The starting design is an 85-residue minibinder that lays two helices against a RING-type domain-containing protein from the Solanaceae, touching mostly loops. All structures and binding outcomes here are model predictions, and experiments might show otherwise.

Target sequence: MDFNFQLLTTVTTTATTIFIICGIKLRWFRPENRLPPPFTVDNDYNGDSFCAVCLNDVIGGENCRKLPKCGHVFHEECVDTWLQCNWTCPLCRRQVTNDLPKRQD

Starting binder sequence: EDDKEEERVRIIDQLIEYAEDQLDNNDDLEEVKERLERIYDKVLEYLKKLKKSKDKVSKELIEKLRKNQKQLVKLLKKVAKKDKQ

Predicted starting complex, target first:
Amino acid sequence: MDFNFQLLTTVTTTATTIFIICGIKLRWFRPENRLPPPFTVDNDYNGDSFCAVCLNDVIGGENCRKLPKCGHVFHEECVDTWLQCNWTCPLCRRQVTNDLPKRQD
Amino acid sequence: EDDKEEERVRIIDQLIEYAEDQLDNNDDLEEVKERLERIYDKVLEYLKKLKKSKDKVSKELIEKLRKNQKQLVKLLKKVAKKDKQ
């Protein structure tokens, strides 16, 4: 009886751990898959940028990302948080990357 | 900066449509709810700011935002209905 209880506990714990790890990887999935590096908005640039994640203006001195396929711009933290769960542009829905991550030996 | 305000209202329209499609595709209900609530709060903020302006462009944007507000209430009711199922 102890073996059956121990086996059940182990299987349950393993499944829970796998879901947590998968959720962590999805939440911590980095936009390293060939995304351009973040940039700081120029204080003199009047591009009228608006972050569609937080729904606030982008102001000079803030860090942003431009998504490569659609060209939309968001606050770095906003879009990085979004990308942990969604691999699409928060505004236009285009896929952020077109390639699988390249292996590095 | 009438073009800037018009662009933001257009973005809100686009985000409402996106959230509606997410809801129709049974995407993560909690995430869709949070998006809709954030958009709703921003629509209320814009309505407050635009009511202080009395120009023609502000009045047109207020009407559009009120239509957006009605759509958002409809979608939030839909979310609440799905959450009970």

On the binder's first helix, K4 and R8 form salt bridges with target D48 and D57, and R8 and I11 rest on target F50. Binder L15 lies against target A52 and L91, with Q14 also on L91. Binder Y18 contacts target W82, P90 and R93 and hydrogen-bonds to T88, while binder E17 and D21 engage R93. On the second helix, E31 reaches target N86, R35 meets target W82 and P90, and I39 and K42 cover target L55.

Can the R35M, Y46F mutant out-bind the starting design? No, it is predicted to fall far short. Binder R35 leans on target W82 and hydrogen-bonds to the P90 backbone, which a methionine side chain cannot do, while binder Y46 only grazes target F50. The mutant has no reliable placement, and the two replacements cannot be judged separately.

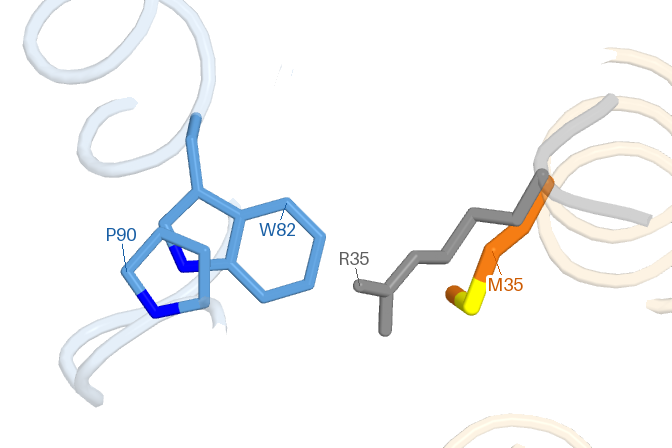
R35M overlaid on the earlier pose near target W82 and P90, with the old side chain gray, the new one orange and target residues blue. In every panel, a dashed line is a polar contact in that particular model; the discussion ignores those that don't recur across predictions.

Do E31A and R35E cost us anything in predicted binding? Yes, a great deal is lost, and no dependable pose emerges. Alanine at binder position 31 cannot keep the hydrogen bond to target N86. Glutamate at 35 reverses the charge and cannot donate to the target's P90 backbone.

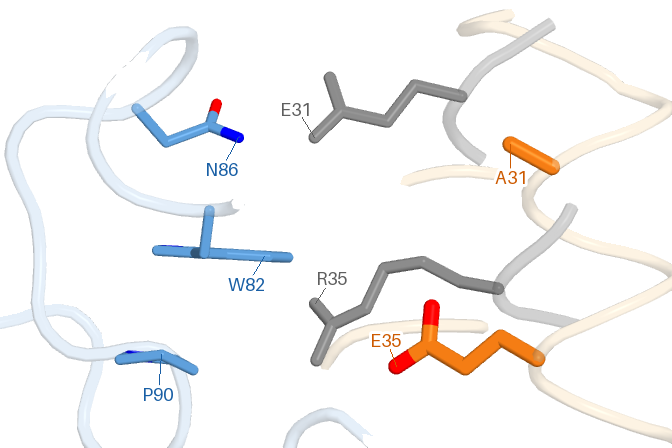
R35E and E31A with target W82, N86 and P90.

Is the L15F, D21L mutant expected to bind less well than the starting design? Yes, much less well, with its position on the target uncertain. Phenylalanine may be too bulky for the spot binder L15 fills against target A52 and L91. Leucine at 21 also gives up the charge that pairs with target R93.

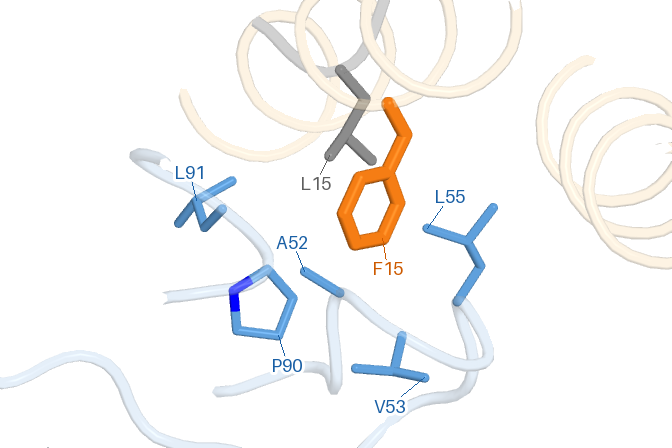
L15F with target A52, V53, L55, P90 and L91.

Could Q14K and K84S cost the binder some of its grip? No, the modelled grip stays about as before. Lysine at 14 rests on target L91 as glutamine does, probably through its hydrocarbon stem, and binder loop position 84 has no lasting contact either way. The salt bridge from binder K4 to target D48 disappears with little apparent effect. Neither replacement is kept.

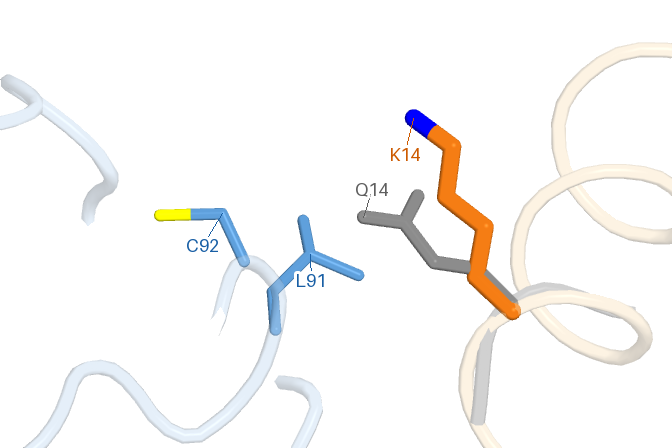
Q14K with target L91 and C92.

Can the K4P, R35M mutant outdo the starting design? No, its predicted binding is far weaker, and its pose is unresolved. Proline removes the charge facing target D48 and may disturb the first helix. Methionine again takes away binder R35's ability to bond with the target backbone.

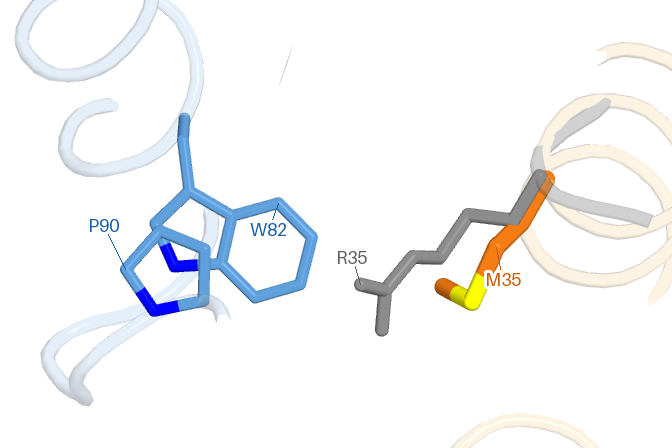
R35M overlaid on the earlier pose near target W82 and P90.

Do Q14L and L15F carry a cost in computed binding? Yes, a large one, and the mutant cannot be placed with confidence. Both binder positions touch target L91, so greasier side chains might seem suitable. A second loss involving F15 suggests that fit matters more here, though L14 could contribute.

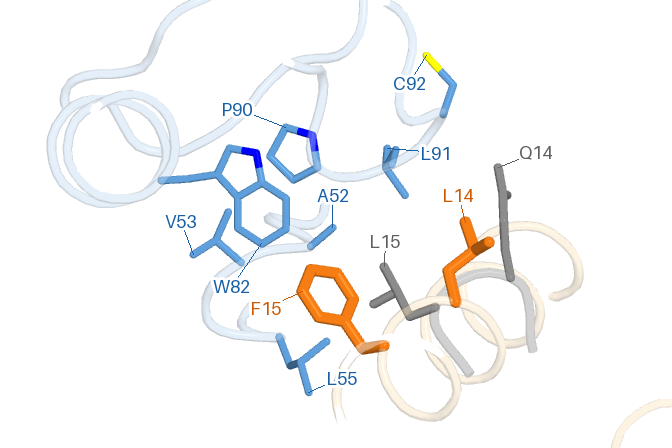
L15F and Q14L with target A52, V53, L55, W82, P90, L91 and C92.

Does the K42L, Y46V mutant bind less well in the model? Yes, far less well, with no trustworthy pose. Binder K42 lies against target L55 and hydrogen-bonds to its backbone and to N56; leucine could offer only the nonpolar contact. Valine at 46 also shortens a side chain that hardly reaches target F50.

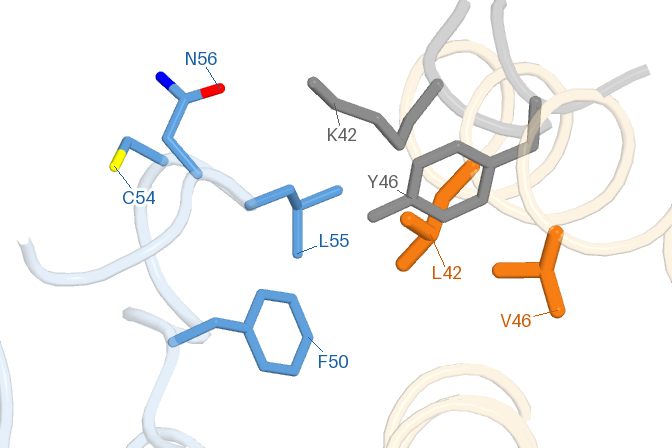
K42L and Y46V with target F50, C54, L55 and N56.

Could R8N and L15F loosen the binder's hold? Yes, it is predicted to loosen greatly, leaving no clear binding arrangement. Asparagine lacks the reach and charge that let binder R8 cover target F50 and pair with D57. F15 has now accompanied three different replacements, always with a heavy loss, which makes crowding near target A52 and L91 plausible.

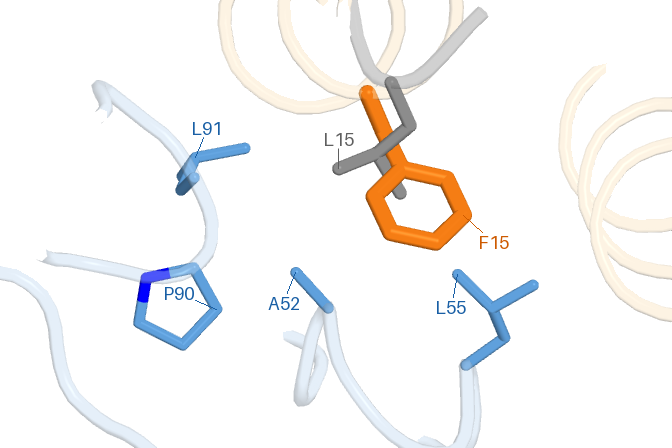
L15F with target A52, L55, P90 and L91.

Can the I11D, L15Q mutant beat the starting design? No, it is computed to fall well short and finds no convincing pose. Binder I11 and L15 cover target F50, A52 and L91. Burying a charge and an amide against that nonpolar surface probably strips them of water without supplying new partners.

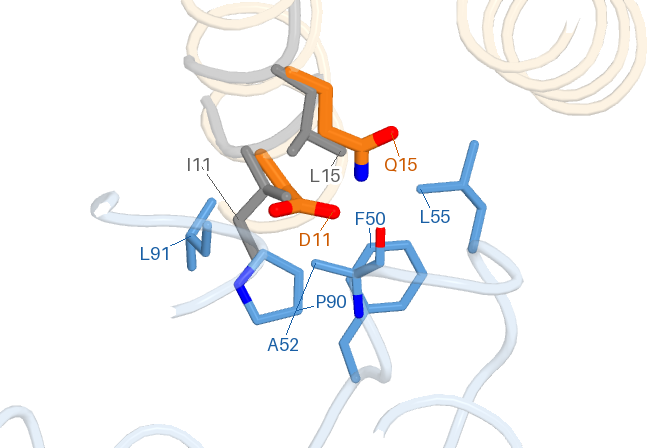
L15Q and I11D overlaid on the earlier pose near target F50, A52, L55, P90 and L91.

Do E17D and K42E cost any predicted binding? Yes, they cost a lot, and the placement becomes uncertain. Shortening binder E17 may disturb its backbone hydrogen bond with target R93. Glutamate at 42 cannot act as lysine's hydrogen-bond donor toward target L55 and N56, and it brings negative charge to an already acidic loop.

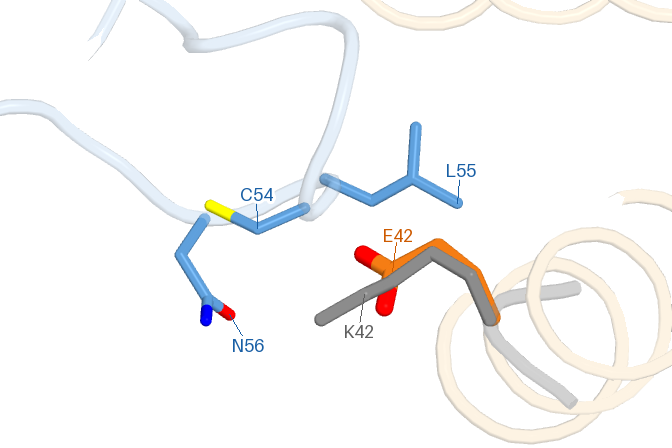
K42E with target C54, L55 and N56.

Is the L15V, R38V mutant expected to bind less well than the starting design? No, it is predicted to bind better, and becomes the best design so far. Binder V15 only brushes target A52, L55, P90 and L91, and V38, like the arginine before it, skims target V53 and C54.

The larger changes lie around them. Binder I11 gains target A52, Q22 hydrogen-bonds to target N86, and E31 moves from N86 to C85. Binder K42 loses its bond to the target's L55 backbone, and R35 trades the target's P90 backbone for those of A52 and V53. The smaller side chains may let the helices settle differently, though neither can be credited alone.

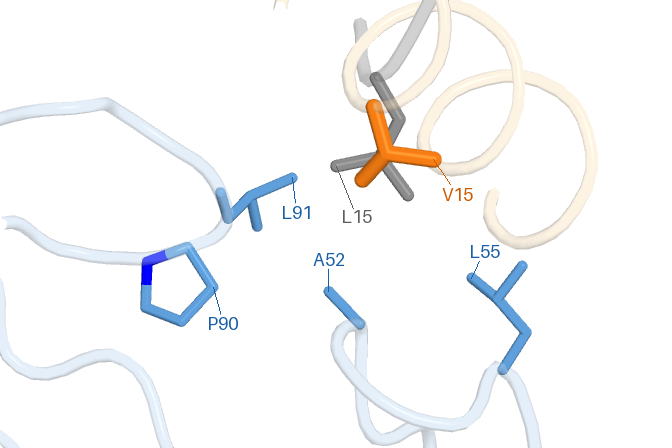
L15V with target A52, L55, P90 and L91.

Could E31M, Y46F and S53E weaken the grip of this new design? No, the modelled grip tightens, and all three are carried forward. Binder M31 keeps the contact with target C85, a sulfur-bearing partner that may suit it better than it suits glutamate. Binder F46 settles on target F50, where the tyrosine by now has no lasting contact, and binder position 53 stays off the interface. Y46F's presence here hints that R35M drove the first mutant's loss.

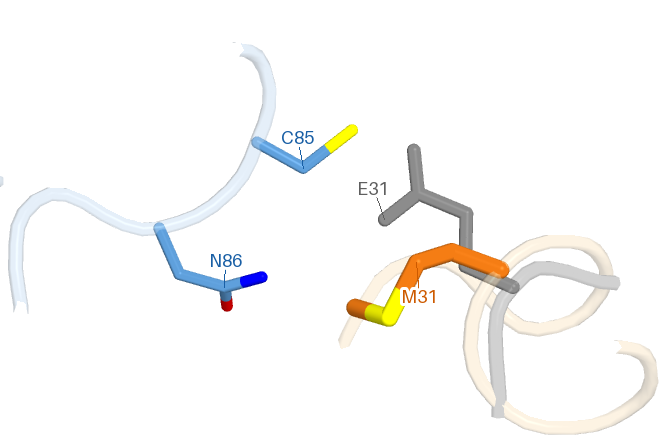
E31M with target C85 and N86.

Can the E17D, R35M mutant out-bind the best design so far? No, it is predicted to fall far behind. Binder position 17 only grazes target R93 in either form. M35 shifts onto target W82, giving up the arginine's hydrogen bonds to the A52 and V53 backbone. Binder M31 gains target N86 as Q22 loses it. The missing backbone bonds are the likeliest cause.

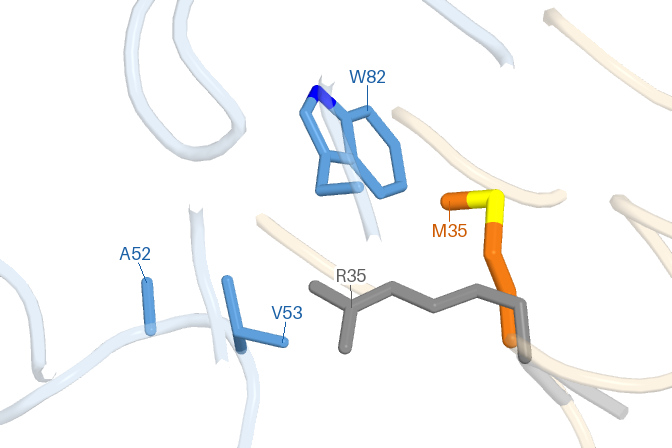
R35M with target A52, V53 and W82.

Do I16T and R35M cost us anything in modelled binding? Yes, the loss is large. Binder position 16 has no regular target contact, although threonine could affect the fold. M35 again abandons target A52 and V53 for W82, binder M31 slips from target C85 to N86, and binder V38 presses on target C54. These nonpolar contacts seem a poor substitute for the arginine's hydrogen bonds.

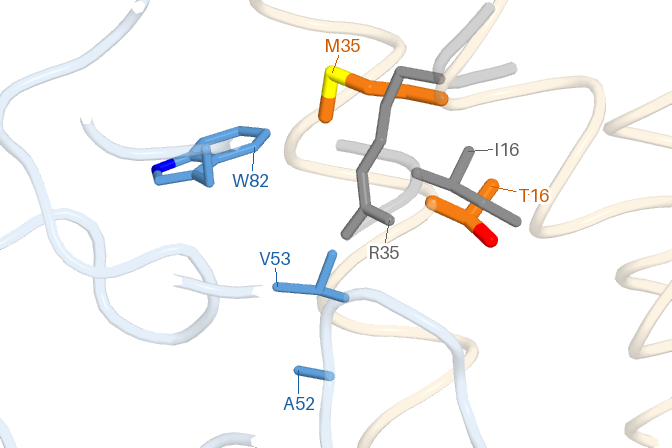
R35M and I16T with target A52, V53 and W82.

Does the I11L, Q14I, Y18A mutant bind less well than the best design so far? Yes, far less well by prediction, and without a reliable pose. Alanine removes the binder Y18 ring from target W82, P90 and R93, along with the hydroxyl that bonds to T88. That looks the most damaging change, but the other two reshape contacts around target F50, A52 and L91.

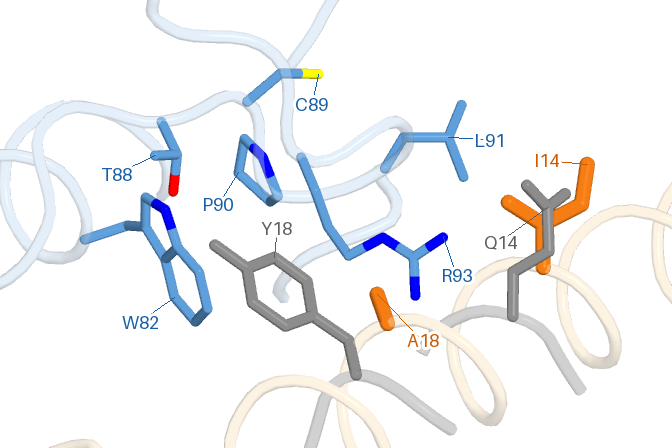
Y18A and Q14I with target W82, T88, C89, P90, L91 and R93.

Could Q14A and E34K cost the binder some grip? No, the computed grip is about the same, and neither is retained. Binder A14 just brushes target L91 and R93, position 34 stays away from the target, and binder D27 gains a salt bridge with target R103. Glutamine's contact with L91 appears dispensable, unless the new bridge offsets its loss.

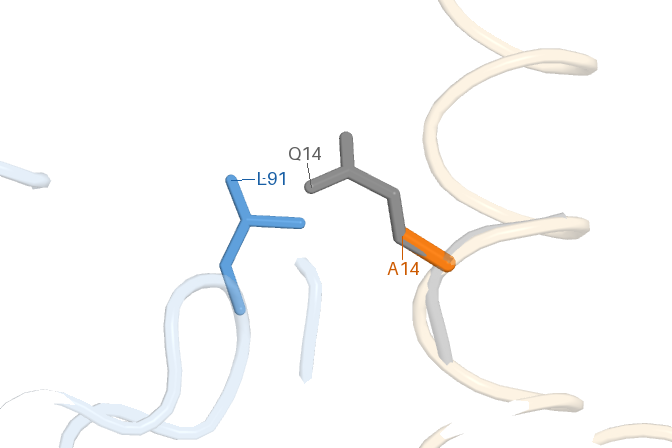
Q14A with target L91.

Can the K4E, R35E mutant surpass the best design so far? No, it is expected to bind far worse, and its pose is undetermined. Glutamate at 4 turns attraction to target D48 into likely repulsion. At 35, it cannot donate the hydrogen bonds that the target's A52 and V53 backbone accepts from arginine.

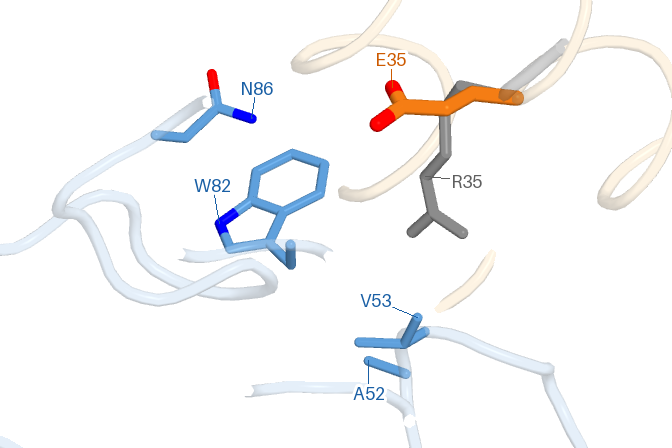
R35E overlaid on the earlier pose near target A52, V53, W82 and N86.

Is there a price for Q14K and D27E? No, predicted binding roughly holds, and the best design so far stands. Lysine at 14 again preserves the contact with target L91. In the binder's loop, the longer E27 makes only glancing contact with target N86 and D105, apparently too little to matter.

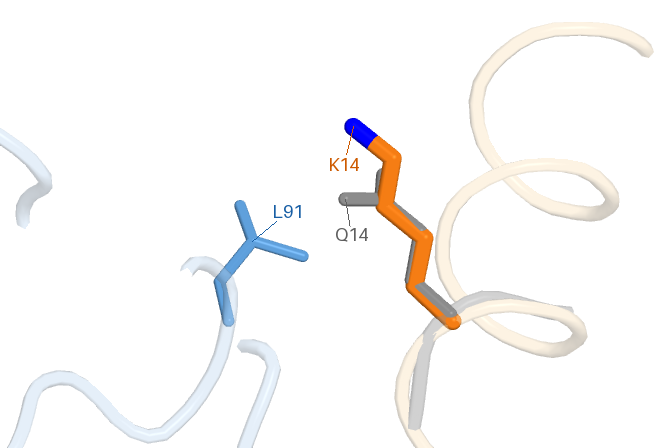
Q14K with target L91.

Is the E1S, E7R mutant expected to bind less well than the best design so far? No, it is predicted to bind better, and both replacements are kept. Binder position 1 stays clear of the target. R7 hydrogen-bonds to the backbone of target D48, where E7 has no steady partner, and binder K4 gains a salt bridge with target D57. Removing two negative charges and adding a positive one probably suits this acidic loop.

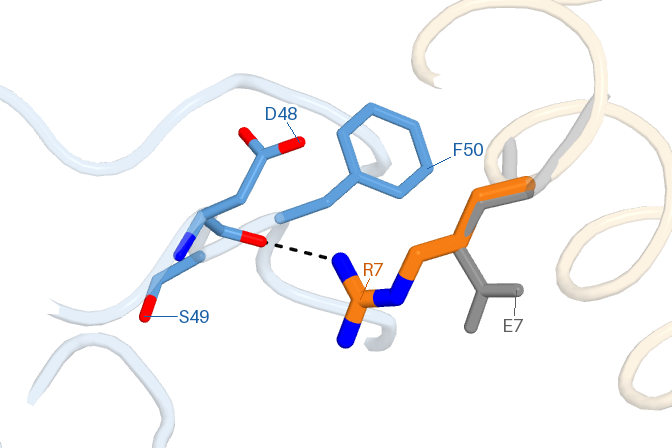
E7R with target D48, S49 and F50.

That mutant is the best design overall, with a confidently modelled interface and predicted binding far better than at the start. It carries E1S, E7R, L15V, E31M, R38V, Y46F and S53E.

Final binder sequence: SDDKEERRVRIIDQVIEYAEDQLDNNDDLEMVKERLEVIYDKVLEFLKKLKKEKDKVSKELIEKLRKNQKQLVKLLKKVAKKDKQ

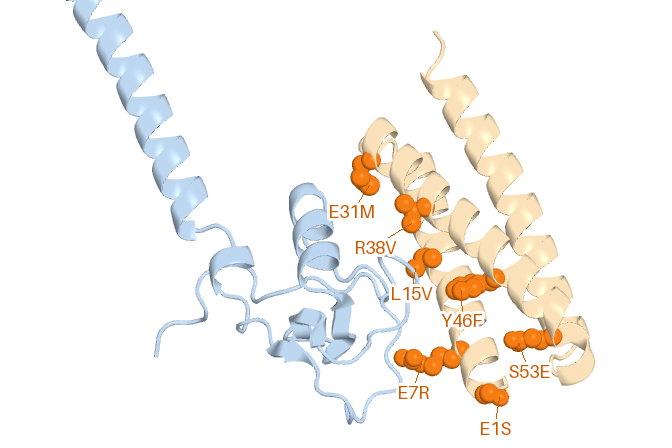
The final complex, with the target pale blue, the binder pale orange and side chains that differ from the start as orange spheres.

For this target, the predictions favor long, positive hydrogen-bond donors along the loop from D48 to D57. Binder R35 has the strongest support, since every mutant replacing it with methionine or glutamate fares far worse. Binder K4, R7 and R8 serve target D48 and D57, and binder K42 serves target L55 and N56.

The target's F50, A52, L55 and L91 favor well-fitted nonpolar partners, supplied by binder I11, I12, I39 and F46, with a compact valine at 15. Further along, the favored arrangement puts binder Y18 against target W82, T88 and P90, binder M31 on target C85, binder Q22 on target N86, and the acidic binder D21 opposite target R93. Binder position 14 is forgiving, accepting lysine or alanine.

The predictions argue against phenylalanine at 15, polar side chains at 11 and 15, glutamate at 4 or 42, and removal of the Y18 ring, although each of these was tried only alongside other replacements.